Mutations in a minibinder against a putative molybdenum carrier protein

The binder covered a surface of a putative molybdenum carrier protein from Spirosoma formed by parts of two helices and the neighboring loops, where charged and polar side chains lay among hydrophobic ones. All structures and binding effects described here were computed, and none was measured.

Target, possibly one domain of the protein: MSFYPLERVISGGQTGIDQLGLEVARSLGIPTGGTAPKGYMTEDGPNQQLCDYGLIEHSSAKYPPRTRANVQQSDGTVLFGNLIGGTRQTLDFCVQERKPCCVNPNADQLRDWLVEYKIRTLNVAGNRMSGLSGEQLQQYRHVLTNALQQYAGSGR

Starting binder, 64 residues: MKKIETKEDYKEAFKEYKKENPELEFLEANQAFYDIALEYLEKVGIDGYELIGDDSIYLELEKE

Folding the sequences together gives this model.
């Protein structure tokens, strides 16, 4: 089977799923990036480590502009969690920007989706840490890791 | 609809919406009213994503 290699994982750098996506990608040797709010703002305040993941700052310190930027700069978005707050907003932007969006998949579904939509740059978004249980976070980490495992070392 | 200009205005409006729709689960009620409020805020020229799009509003309402 020929598959389209995932080349990059991006996010907005928020606590929770955004950072989980970056962490999983790095653990697998998949390049990371994305756009963070001005100041690298998160729910926990500024996080300068996002620069080390390759995130750049948006000119705005507000969340929505960089959320739209990440959707626009991706081939598609995977969302994890309840469709509230910024997570629902990300879904809205995917629809508005006519970009594929995959909501709460299991690993097989995410793998199939990545191939079907020829995703090279994957935007990962979802609930903030304050909206996640430890069990949810471990479940989503497992899904992402298993789905992306086949792209390990794609940074070449 | 009541005037919504602040986060607290939105929270109070949602509480009224939930009372009027007691059959809806909290998440469903919030998703439905969020869409209604966004449309209202657009009409009155307020950036709804900025005003009511923050996760903390949902989490605060959920604790009630």
């Amino acid at each position: 089977m020929s598959f389209y290699p995932l080349e990059r994982v991006i996010s907005g750098g928020q606590t929770g799923i955004d950072q989980l996506g970056l962490e999983v990608a790095r653990s697998l040797g998949i390049p990371t990036g994305g756009t963070a709010p001005k100041g690298y703002m998160t729910e926990d305040g500024p996080n300068q480590q996002l620069c080390d993941y390759g995130l750049i700052e948006h000119s705005s310190a507000k969340y929505p502009p960089r959320t739209r930027a990440n959707v626009q700069q991706s081939d598609g978005t995977v969302l994890f969690g309840n469709l509230i707050g910024g997570t629902r907003q990300t879904l809205d932007f995917c629809v508005q920007e006519r970009k594929p969006c995959c909501v709460n998949p299991n690993a097989d579904q995410l793998r199939d989706w990545l191939v079907e939509y020829k995703i090279r740059t994957l935007n990962v978004a979802g609930n903030r840490m304050s909206g996640l249980s430890g069990e949810q976070l471990q479940q989503y980490r497992h899904v992402l890791t298993n789905a992306l495992q086949q792209y390990a070392g794609s940074g070449r | 609809m009541k005037k919504i200009e602040t986060k607290e205005d939105y929270k109070e409006a949602f509480k009224e919406y939930k009372k009027e729709n007691p059959e809806l689960e909290f998440l469903e009620a919030n998703q439905a009213f969020y869409d209604i409020a966004l449309e209202y805020l657009e009409k009155v020229g307020i950036d709804g994503y900025e005003l009511i799009g923050d996760d903390s509003i949902y989490l605060e309402l959920e604790k009630e």

Helix 2 of the binder lay against target Asn82 and Arg88, helix 3 against target Lys62 and the helix bearing Gln89 and Phe93, and helix 4 against target Ile84, Arg128 and Ser130. Each trial was built on and compared with the baseline, the best design up to that point. Mutations always refer to the binder.

Trial 1 introduced N30I/L38K/D54S. Binder Asn30 and Leu38 had grazed target Ile84 and Asp92, respectively, and loop residue Asp54 had formed a salt bridge with target Arg128. The combination was predicted to impair binding. No reliable pose emerged, and although losing the salt bridge may have contributed, the mutations could not be separated.

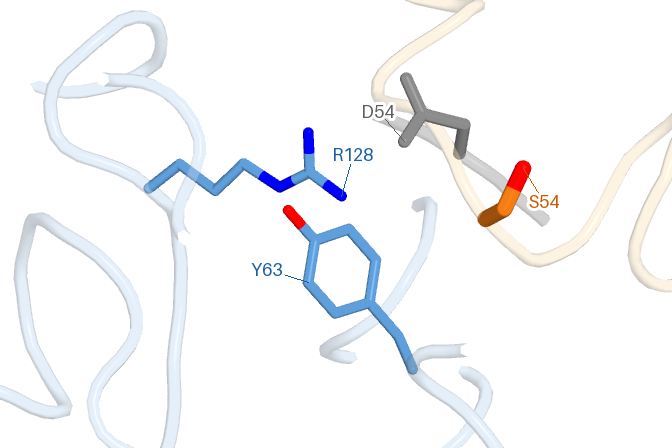
D54S near target Tyr63 and Arg128, overlaid on the baseline pose, with the old side chain gray, the new one orange and target residues blue. Only one of the repeated predictions is pictured each time, with dashes for its possible hydrogen bonds; the discussion ignores those that don't recur across predictions.

Trial 2, Y34R/D54S/L59F, altered the same aspartate along with binder Tyr34 and Leu59, which had rested on target Arg88 and Ser130. Predicted binding was greatly impaired, and the binder could not be placed with confidence. Removing an acid while adding an arginine plausibly suited this arginine-bearing surface poorly.

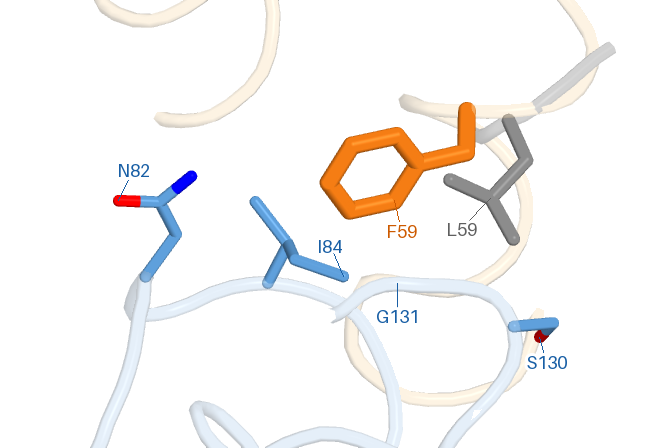
L59F overlaid on the baseline pose, with target Asn82, Ile84, Ser130 and Gly131.

Trial 3 combined I52L/G53S/L59E. Binder Ile52 had made no steady contact, Gly53 had shared a backbone hydrogen bond with target Gly86, and Leu59 had packed against target Ser130. This set was predicted to improve binding greatly and became the baseline. Glu59 formed a salt bridge with target Arg128 and a hydrogen bond to Ser130, Ser53 packed against target Pro64, and Leu52 brushed target Gln89. Binder Tyr34 gained a hydrogen bond to Gln89, while Asp54 lost its salt bridge. An acid probably suited the polar, positive site better than leucine, though its share of the gain was not isolated.

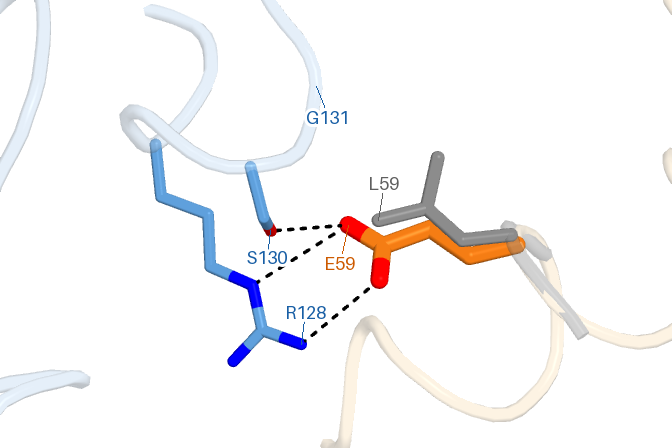
L59E with target Arg128, Ser130 and Gly131.

In trial 4, L38Y/E59D replaced the leucine that grazed target Asp92 and the glutamate that bonded to target Arg128 and Ser130. A large impairment of binding was predicted, with no dependable pose. The shorter aspartate may have failed to reach its partners, or the tyrosine may have been too bulky.

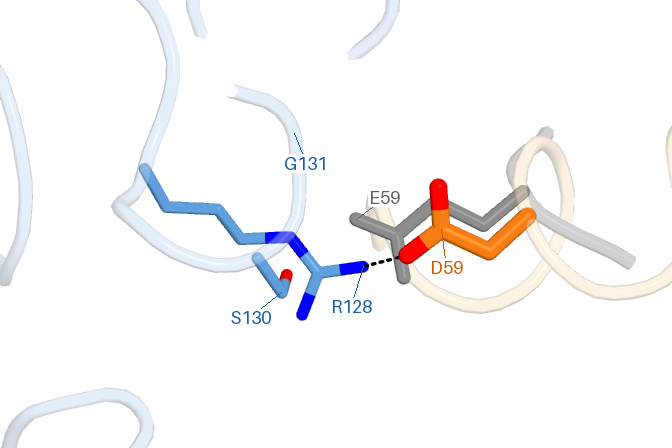
E59D with target Arg128, Ser130 and Gly131.

Trial 5 made L38S alone, at the helix 2 position lightly touching target Asp92. It was predicted to impair binding severely, and the complex was not confidently modelled. So slight a contact did not explain this, but serine forms helices less readily than leucine and may have unsettled the binder itself.

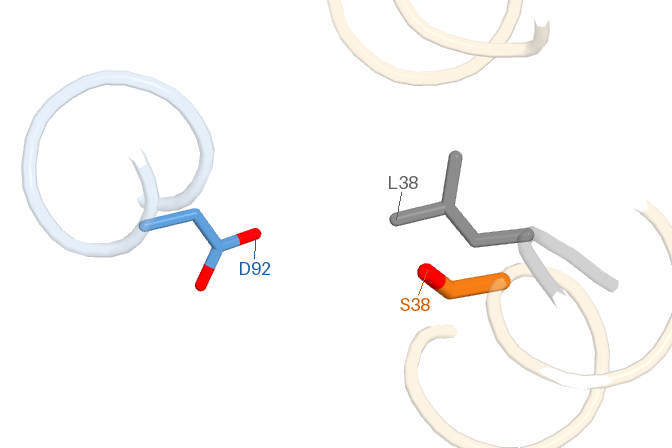
L38S with target Asp92.

Trial 6 paired L27H/L38I, changing the leucine packed against target Asn82 and the one beside target Asp92. Binding was predicted to be much impaired. His27 still touched Asn82, Ile38 made no steady contact, and binder Tyr49 lost its packing against target Pro64, although Asp55 gained a salt bridge with target Arg128. These modest shifts did not account for the size of the effect.

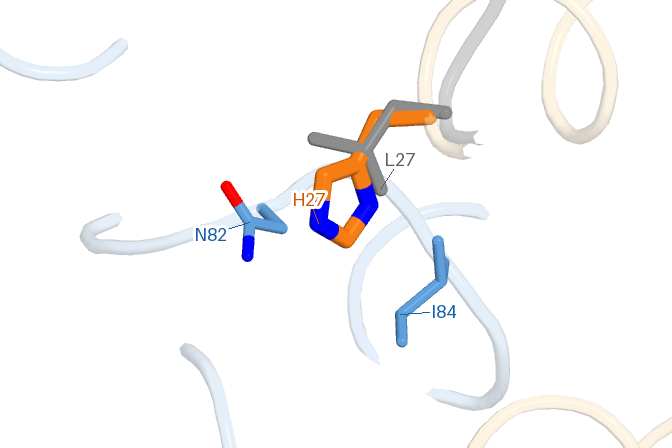
L27H with target Asn82 and Ile84.

Trial 7 applied Q31A/Y34W/D35S to helix 2. Gln31 had brushed target Leu83 and Arg88, Tyr34 had packed on Arg88 and hydrogen-bonded to target Gln89, and Asp35 had formed a salt bridge with Arg88. The prediction was a major impairment of binding, without a trustworthy pose. Changing these neighbors of Arg88 together probably dismantled both its packing and its charge pairing.

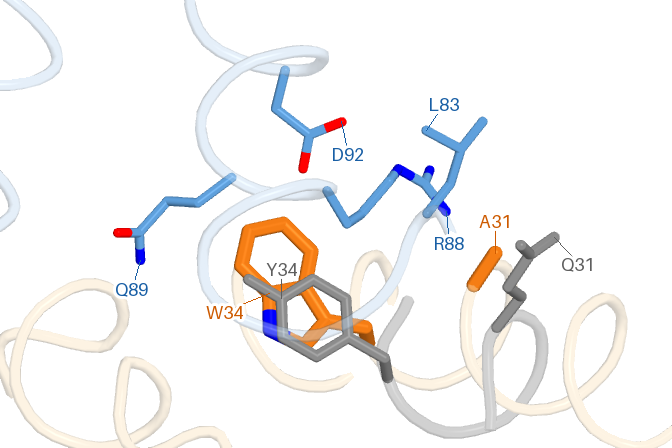
Y34W and Q31A with target Leu83, Arg88, Gln89 and Asp92.

Trial 8, Y34Q/D35Y/E59I, replaced the tyrosine and aspartate at target Arg88 and the glutamate at target Arg128. These mutations were predicted to impair binding heavily. No convincing pose was found, perhaps because each arginine had been deprived of an acidic partner.

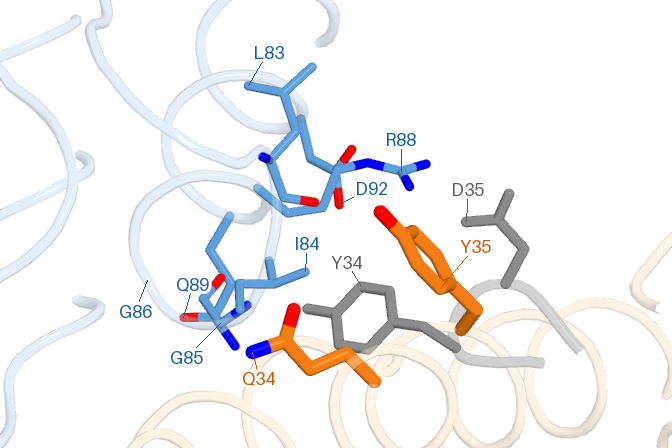
Y34Q and D35Y overlaid on the baseline pose, with target Leu83, Ile84, Gly85, Gly86, Arg88, Gln89 and Asp92.

Trial 9 tested Y49H in helix 3. Tyr49 had packed against target Pro64, Gln89, Asp92 and Phe93, with a hydrogen bond to Gln96 and another, involving backbone, to Gln89. Histidine was predicted to impair binding greatly and left the pose uncertain. Its smaller, more polar ring was likely a poor match for the proline and phenylalanine.

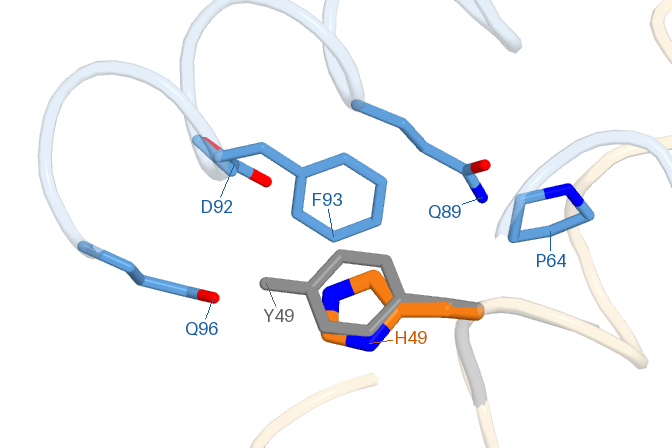
Y49H overlaid on the baseline pose, with target Pro64, Gln89, Asp92, Phe93 and Gln96.

Trial 10 exchanged the same tyrosine, beside target Pro64 and Phe93, through Y49Q. Predicted binding was sharply impaired, again with no reliable placement. Glutamine could offer hydrogen bonds but little nonpolar surface, which this site appeared to need.

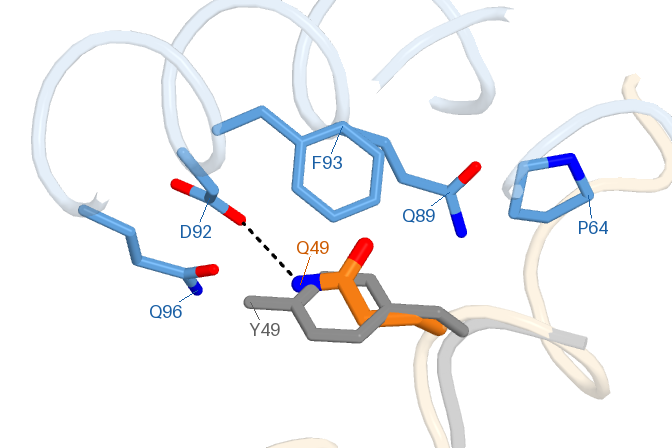
Y49Q with target Pro64, Gln89, Asp92, Phe93 and Gln96.

Trial 11 made Y49L, replacing the ring that packed on target Pro64 and Phe93 and the hydroxyl near target Gln96. Leucine was predicted to improve binding and was carried forward. It kept the packing against Pro64, Gln89 and Phe93 and the backbone hydrogen bond to Gln89, but gave up the contacts with Asp92 and Gln96. Binder Gln31 gained hydrogen bonds to target Arg88 and the Leu83 backbone. Taken together, the variants at position 49 suggested that hydrophobic packing mattered more than aromaticity or side-chain hydrogen bonding.

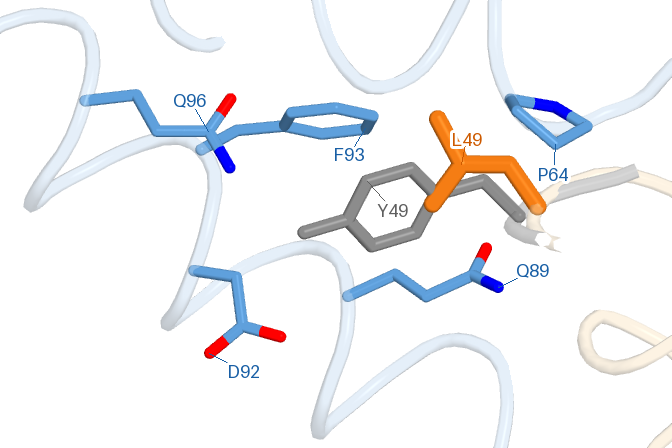
Y49L with target Pro64, Gln89, Asp92, Phe93 and Gln96.

Trial 12 introduced Y34R/G48A/Y58W. Binder Tyr34 had contacted target Arg88 and Gln89, Gly48 had grazed Gln89, and Tyr58 had lain on target Ile84 and Gly85. The set was predicted to impair binding markedly and yielded no confident model. Repulsion between the new arginine and Arg88 was one possible cause, and crowding by alanine or tryptophan another.

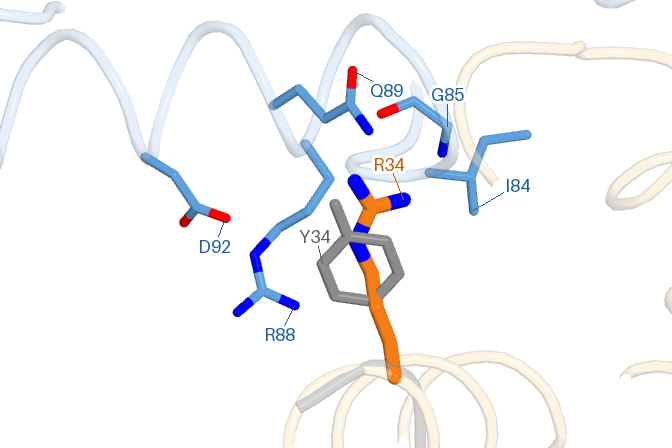
Y34R overlaid on the baseline pose, with target Ile84, Gly85, Arg88, Gln89 and Asp92.

In trial 13, L52P/Y58K changed a leucine lightly touching target Gly85 and Gln89 and the tyrosine covering target Ile84 and Gly85. A severe impairment of binding was predicted, and the pose was unresolved. Proline may have distorted helix 3, while lysine would have brought a charge to a nonpolar contact.

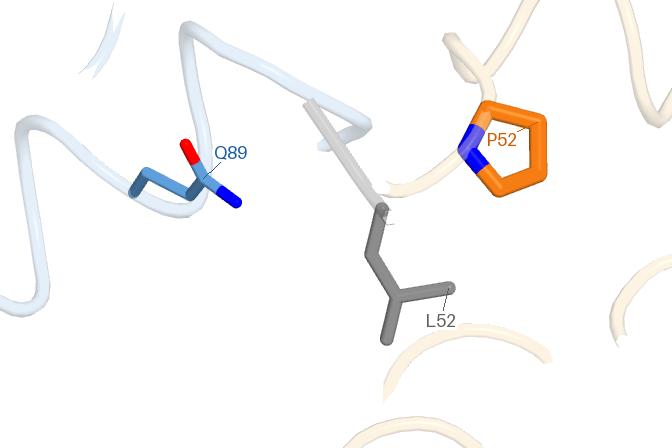
L52P overlaid on the baseline pose, with target Gln89.

Trial 14 combined N30Y/L38K at helix 2 positions that had no steady target contact in the baseline. The pair was predicted to improve binding greatly and became the new baseline. Tyr30 packed against target Ile84, and Lys38 formed a salt bridge with target Asp92 despite lying near the like-charged Arg88. Binder Tyr34 switched its hydrogen bond from Gln89 to Asp92, Glu42 gained one to target Gln96, and Gln31 lost its bond to Arg88. Added nonpolar contact and charge pairing could both have helped. L38K had also appeared in trial 1, so its value may have depended on the surrounding sequence.

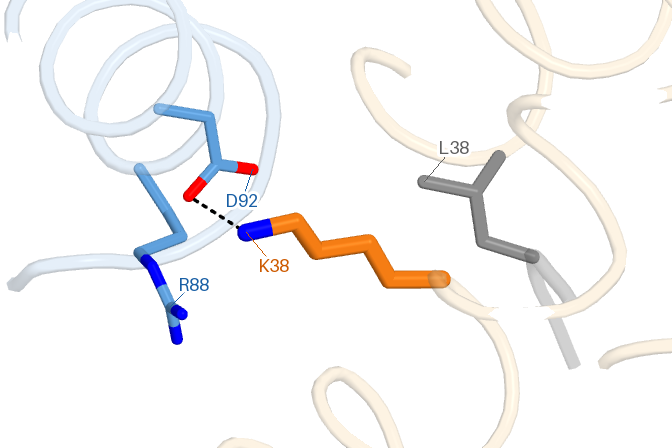
L38K with target Arg88 and Asp92.

Trial 15 made D55N in helix 4, where Asp55 had packed against target Ile84 and Arg128 and hydrogen-bonded to the target Gly86 backbone. Predicted binding was greatly impaired. Asn55 retained the hydrogen bond and the Arg128 contact but left Ile84. Binder Gln31 also lost its bond to target Leu83, and binder Ile46 and Glu50 their packing on target Pro64. Since the two side chains are similar in size, negative charge near Arg128 probably mattered, even without a steady salt bridge in the baseline.

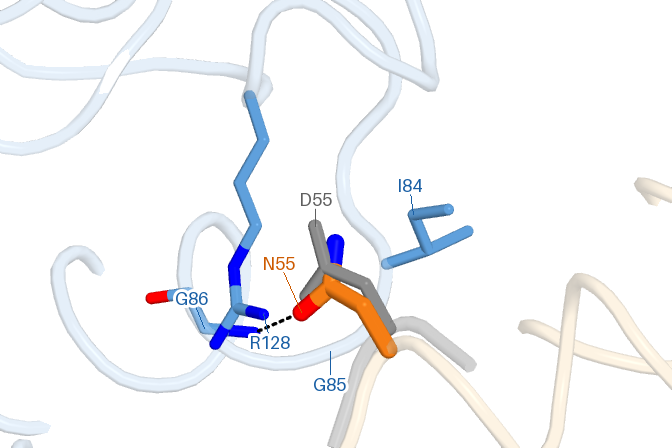
D55N with target Ile84, Gly85, Gly86 and Arg128.

Trial 16 tested E42T. Binder Glu42 had hydrogen-bonded to target Gln96 while sitting near the like-charged target Asp92. The mutation was predicted to leave binding essentially unchanged, and the baseline was kept. Thr42 made no steady contact, so the lost bond and relieved repulsion may have cancelled, or both may have been minor.

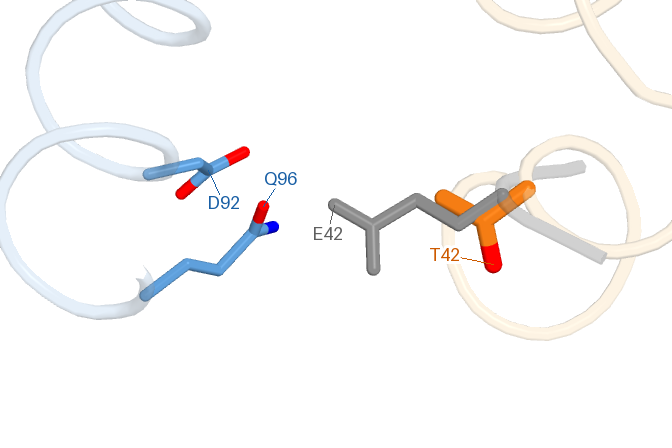
E42T with target Asp92 and Gln96.

The best design came from trial 14 and carried N30Y/L38K/Y49L/I52L/G53S/L59E. Its interface was modelled with confidence, and it was predicted to bind far better than the starting design.

Final binder: MKKIETKEDYKEAFKEYKKENPELEFLEAYQAFYDIAKEYLEKVGIDGLELLSDDSIYEELEKE

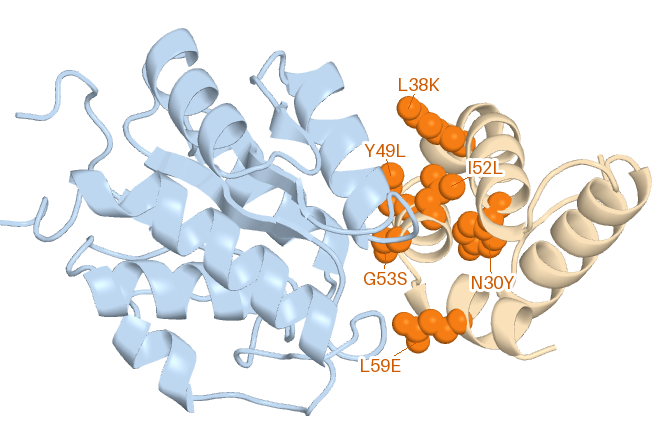
The whole final complex, with the target pale blue, the binder pale orange and side chains that differ from the start as orange spheres.

Overall, the predictions favored a binder that matched the target's charges and covered its nonpolar patches. The clearest single-position preferences were for leucine at binder position 49, by target Pro64, and for aspartate at 55, by target Arg128 and Gly86. Other features were supported only in combination or by their modelled contacts. These were binder Glu59 at target Arg128 and Ser130, Tyr34 and Asp35 at target Arg88, Lys38 at target Asp92, Glu50 at target Lys62, Tyr30 and Tyr58 over target Ile84, and the Ser53 backbone at target Gly86. Position 42 tolerated threonine. The predictions disfavored histidine or glutamine at 49, serine at 38 and loss of charge at 55 and, less conclusively, removal of the other acids facing the arginines, arginine at 34 and proline in helix 3.